Student: The target is a bacterial tetratricopeptide repeat protein: DDALNCFYKSLEIDEHFKTYHRVYQILKVQEKQNESFTALQKAFQLNMRNDKVASDYAEMLIALNRYNEANEILLSILERNPTYRYANELIALLNAHNNQQTD

The starting nanobody is: QLQLVESGGGLVQPGGSLRLSCEASGFTKRDNLYAWYRQAPGKQRELVAFINDRSSPNLADSVKGRFTISRDNAKNTVYLQMNSLRPEDTAIYYCAKGNPEWGIYGDPYWGKGTPVTVSS

Computed backbone of the complex, before any changes:
């Protein structure tokens, strides 16, 4: 809670993707899903090329059934870093859903 | 050989509970993403839950609060605890495992499925 309050005060002065990412991590542990998603979305919007942030965002999109959005993000990660294992694992799960759409 | 074997399905009345198990064999320790899918007759397969080694489990909105996913790494087994079951949970439940080497080009690894029927 004290750490979270410090991060919120920092965000009032200067929005930074790492601060939002930390806020997301704390809120996820506190099981505040809507707030954690909003923080993660902000972190991703501020730096779409950070692979850890992007993979966390894609993971949450999958949990929310937003598969097409997650797929685009994961492919972008893999263009930058083809061996990023977690992105490869996540996109493999999406292929089952995507294959059904090509039915 | 790489294998996923589900068990624990069956017939249950609404409001009941079942625990599904998925035992994995032939996979390396680095392949840690597991998921449960389900498919009702005539419907598209849907993701129910997934779990990895680094974050809290993820559950689909339709089952959140009723299902939990967990793992026992010593047994290479993933569990889906299904509580407060409803008739709309009736489906064949499949265990799936992410494929970090062929994700862009291939499907996840699949189990054969275990049927769950929820009816009075």

Tutor: All structures and changes in binding here are computed, not measured.

Student: Suppose S56R, numbered sequentially along the chain, goes into the binder's CDR2. What happens to binding?

Tutor: It probably weakens. Neither the start nor this mutant can be placed reliably on the target, so contacts can't say why.

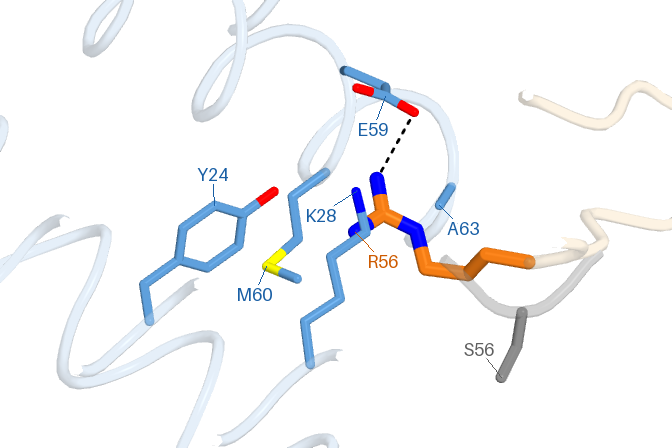
S56R near target Tyr24, Lys28 and Glu59, with the old side chain gray, the new one orange and target residues blue. Only one of the repeated predictions is pictured each time, with dashes for its possible hydrogen bonds; the text goes by what most predictions agree on, which may be fewer bonds.

Student: If I drop the CDR2 pair F50I and N58G, do I miss a better binder?

Tutor: No, predicted binding declines, again without a dependable structure to explain it. The start remains the current lead.

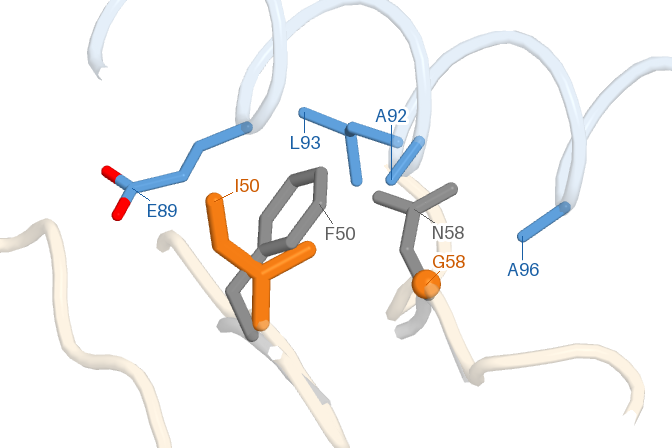
F50I and N58G, overlaid near target Glu89, Ala92 and Leu93.

Student: Is the CDR1 mutant D31N a poorer binder than the current lead?

Tutor: No, it is predicted to be better, and becomes the current lead. The binder now settles into a defined position, with its Asn31 hydrogen-bonding to target Arg85. Aspartate could also pair with arginine, so that bond doesn't fully explain the gain.

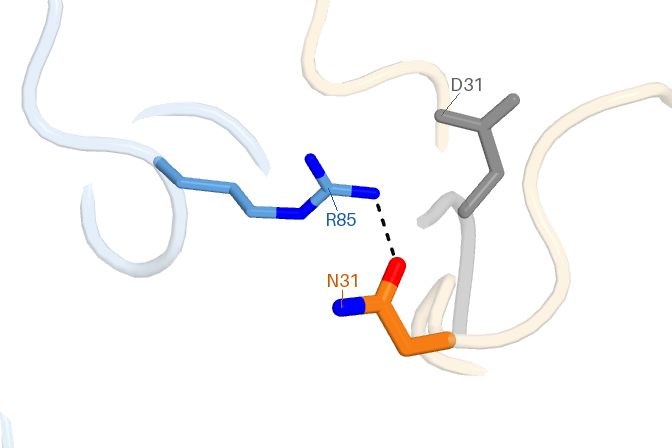
D31N, overlaid beside target Arg85.

Student: Is A35G, in CDR1, likely to make the binder stickier?

Tutor: No, likely far less sticky. Binder Ala35 only grazes target Leu93, yet the mutant has no reliable placement. Glycine's flexibility may unsettle the strand supporting the binding surface.

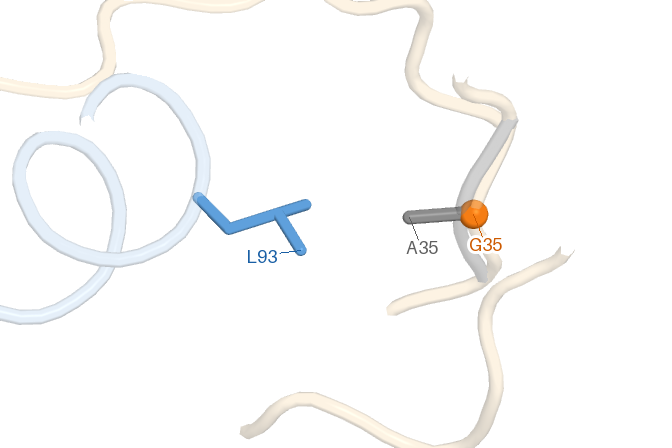
A35G, overlaid beside target Leu93.

Student: Tell me whether S56Y affects binding.

Tutor: It seems to: predicted binding weakens sharply. Binder Ser56 rests against target Lys28, and with tyrosine the complex becomes uncertain. Perhaps a rigid ring fits poorly there.

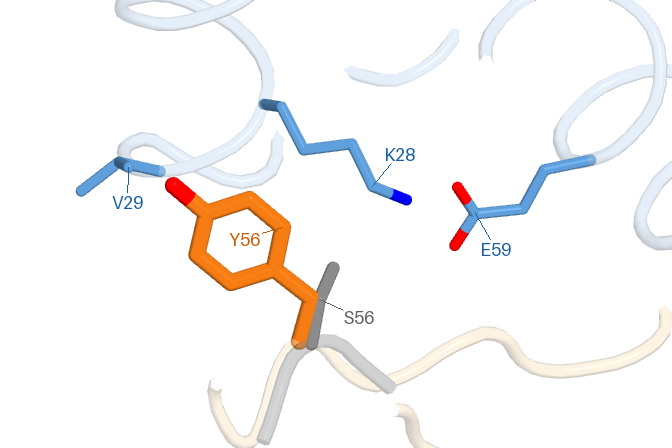
S56Y near target Lys28, Val29 and Glu59.

Student: Describe how the F50K mutant binds compared with the current lead.

Tutor: Far more weakly, by prediction. Binder Phe50 lies against target Glu59, Ile62, Ala63 and Leu93, a mostly nonpolar patch. Lysine yields no convincing complex, plausibly because burying its charge there is costly.

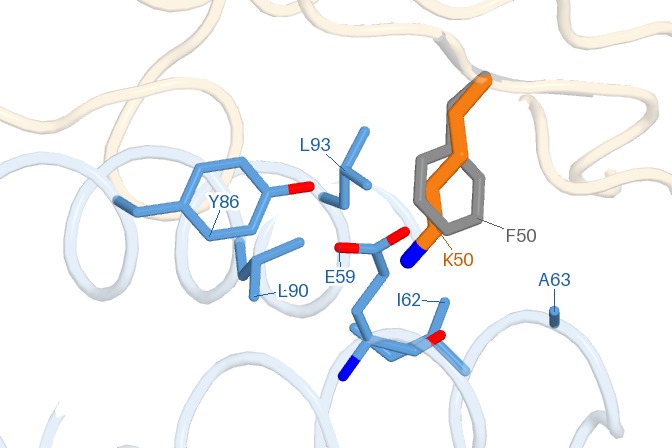
F50K, overlaid among target Glu59, Ile62, Ala63 and Leu93.

Student: Suppose F50R, S56R and Y105F go in together. What happens?

Tutor: Binding probably weakens greatly, and no clear arrangement remains. Binder Ser56 touches target Lys28, and Tyr105 in CDR3 just brushes target Asn95. Another charge replacing binder Phe50 is my suspect, but these edits aren't separated.

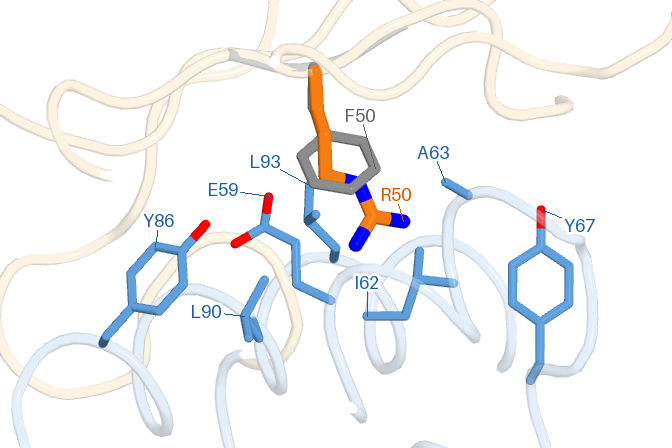
F50R, overlaid among target Ile62, Ala63 and Leu93.

Student: Would skipping P108L, in CDR3, mean missing a better binder?

Tutor: Yes, keep it; it is predicted to bind far better and becomes the current lead. Binder Pro108 sits against target Ala96, whereas leucine reaches target Ala92, and may cover this nonpolar helix face better. Elsewhere, binder Asp53 gains a salt bridge to target Arg85 and binder Asn31 meets target Glu89, while binder Pro100 leaves both.

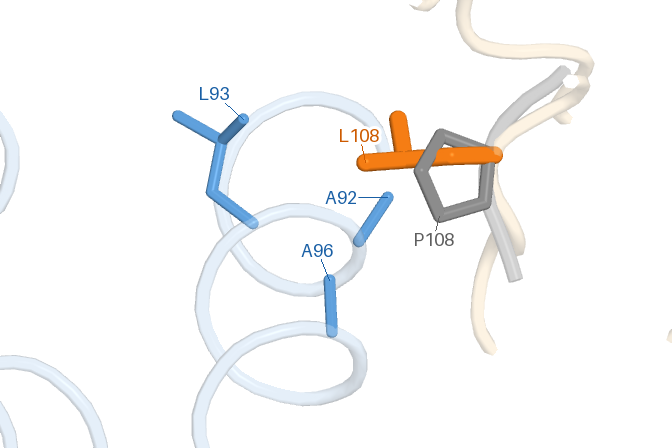
P108L beside target Ala92, Leu93 and Ala96.

Student: Is the mutant with L33F, F50D and N58H a poorer binder?

Tutor: Yes, much poorer in the prediction, with no trustworthy placement. In the current lead, binder Leu33 and Phe50 both touch target Leu93, and binder Asn58 hydrogen-bonds to target Lys28 and Glu59. Aspartate near that glutamate looks unfavorable, though any of the three edits could contribute.

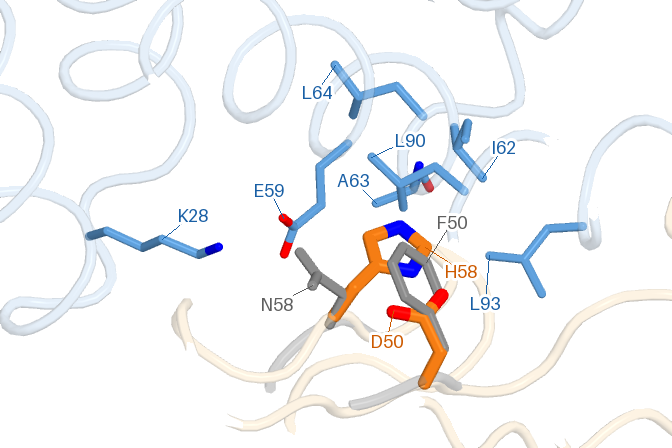
F50D and N58H, overlaid near target Lys28, Glu59, Ile62 and Leu93.

Student: Are R30E and L33N, both in CDR1, likely to make it stickier?

Tutor: No, likely much less sticky, and the complex is unresolved. Binder Arg30 hardly reaches target Arg85, while binder Leu33 nestles against target Glu89 and Leu93. Losing that hydrophobic cover may matter more, but the charge reversal comes with it.

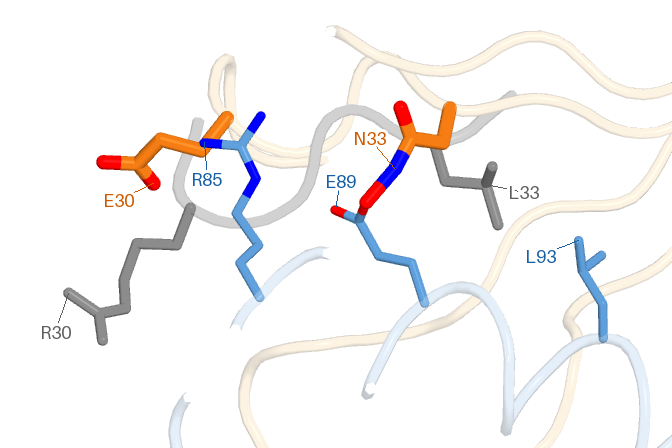
L33N and R30E near target Arg85, Glu89 and Leu93.

Student: Tell me whether N52K, in CDR2, affects binding.

Tutor: It appears to: modelled binding falls steeply. Binder Asn52 lightly touches target Glu59, Tyr86 and Glu89. Lysine leans on that tyrosine, but the binder shifts and its Asp53 loses the salt bridge to target Arg85. The space may suit only a short side chain.

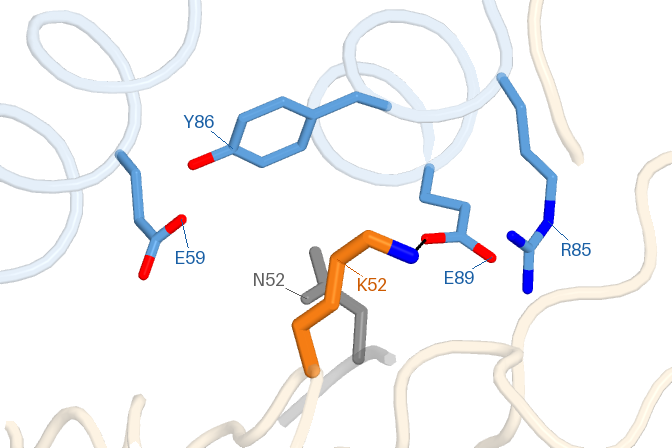
N52K among target Glu59, Arg85, Tyr86 and Glu89.

Student: Describe how the mutant with S56R, G98P and Y105N compares.

Tutor: It is predicted to bind more tightly, and becomes the current lead. Binder Arg56 keeps serine's contact with target Lys28 and adds salt bridges to target Asp56 and Glu59, despite nearby target Lys52. Binder Pro98 meets target Glu89 and Ala92, where glycine had no lasting contact. Binder Asn105 gives up the packing tyrosine had by now on target Leu75 and Leu78. The salt bridges look helpful, but S56R also appears in two weaker mutants, so any benefit seems to depend on context.

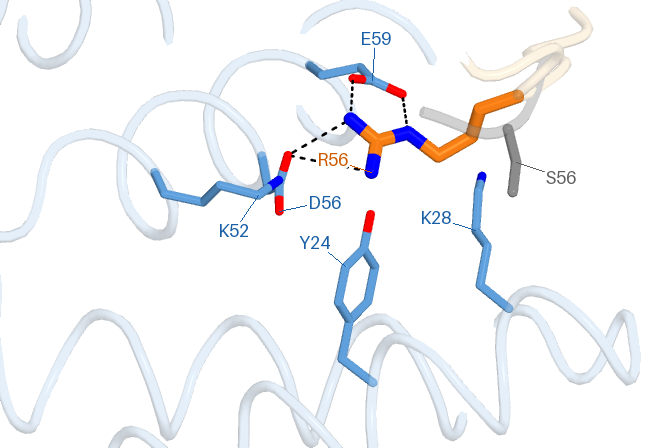
S56R among target Lys28, Lys52, Asp56 and Glu59.

Student: Suppose P57F and W102G are introduced. What then?

Tutor: Binding likely improves, and both carry forward. Binder Pro57 only skims target Lys28; phenylalanine makes a backbone hydrogen bond to it and rests on target Glu31. Binder Gly102 loses tryptophan's contacts with target Thr83, Arg85 and Asn88, so those seem dispensable. Either edit could be responsible.

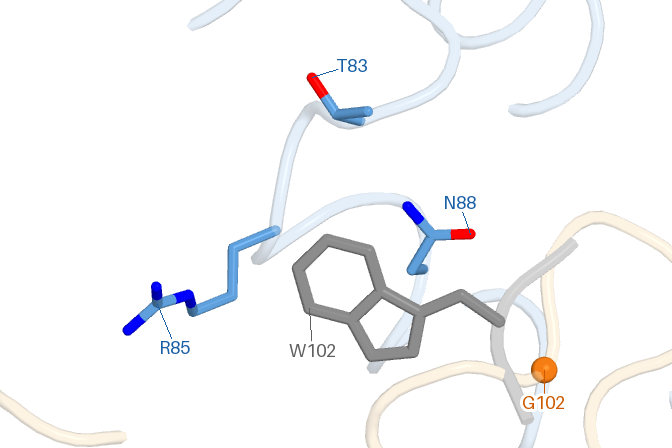
W102G near target Thr83, Arg85 and Asn88.

Student: If I drop the mutant with F57Y and I104F, do I miss a better binder?

Tutor: No, its computed binding is about the same, so the current lead stays. Binder Tyr57 keeps the backbone bond and hydrogen-bonds to target Glu31. Binder Phe104 trades isoleucine's contacts with target Leu75, Leu78 and Asn95 for target Pro82, Thr83 and Asn88. Gains and losses may cancel.

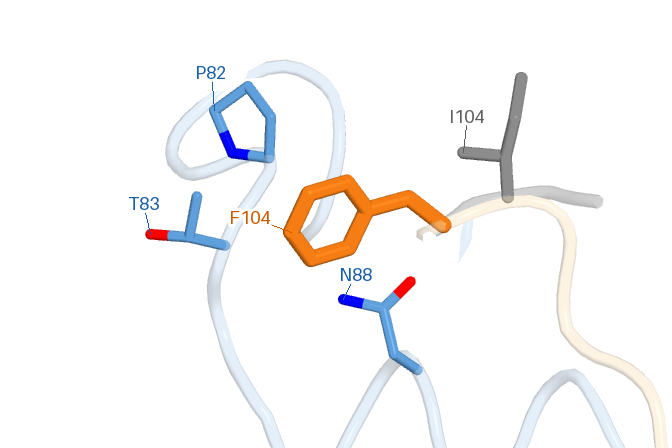
I104F, overlaid near target Pro82, Thr83 and Asn88.

Student: Is the mutant with K29Y and R56L a poorer binder?

Tutor: Yes, it is expected to be poorer. Binder Tyr29 lies against target Arg85, removing lysine's like-charge pairing. But binder Leu56 touches only target Lys28, losing arginine's salt bridges and its hydrogen bond to target Tyr24. That loss probably outweighs any relief, even though binder Arg54 now pairs with target Asp56.

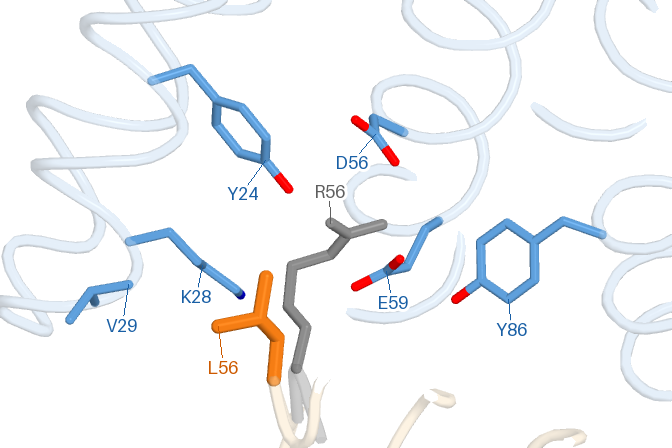
R56L near target Tyr24, Lys28, Asp56 and Glu59.

Student: Are R56M and L108E likely to make the binder stickier?

Tutor: No, likely far less sticky. Binder Met56 also forfeits arginine's polar contacts. Binder Glu108 touches target Ala92, Leu93 and Ala96 just as leucine does, but puts a charge on a nonpolar surface. Both edits plausibly hurt.

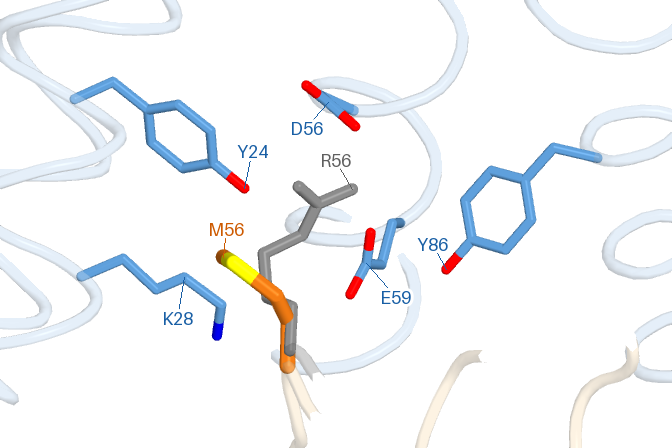
R56M near target Tyr24, Lys28, Asp56 and Glu59.

Student: Which design ranks highest overall?

Tutor: The one carrying D31N, S56R, P57F, G98P, W102G, Y105N and P108L, predicted to bind far better than the start: QLQLVESGGGLVQPGGSLRLSCEASGFTKRNNLYAWYRQAPGKQRELVAFINDRSRFNLADSVKGRFTISRDNAKNTVYLQMNSLRPEDTAIYYCAKPNPEGGINGDLYWGKGTPVTVSS

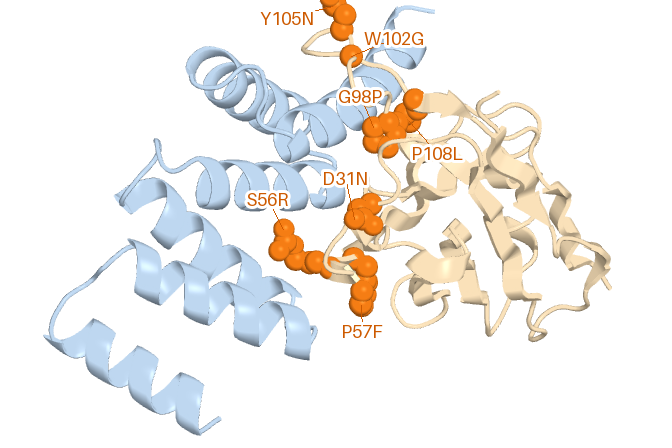
The final complex, with the target pale blue, the binder pale orange and side chains that differ from the start as orange spheres.

Student: What does this target want from a binder?

Tutor: The predictions favor a hydrophobic center, with binder Leu33, Phe50 and Leu108 gathered around target Leu93 and its nonpolar neighbors. Around it they favor matched polar groups: compact binder Asn52 against target Tyr86, binder Asn58 bonding to target Lys28 and Glu59, and, in this background, binder Arg56 reaching target Asp56 and Glu59. At binder position 31, they prefer asparagine to aspartate.

On the binder, they argue against glycine at 35, lysine at 50 or 52, and tyrosine at 56. Less directly, from combined edits, they suggest avoiding other charged or polar side chains in the hydrophobic center.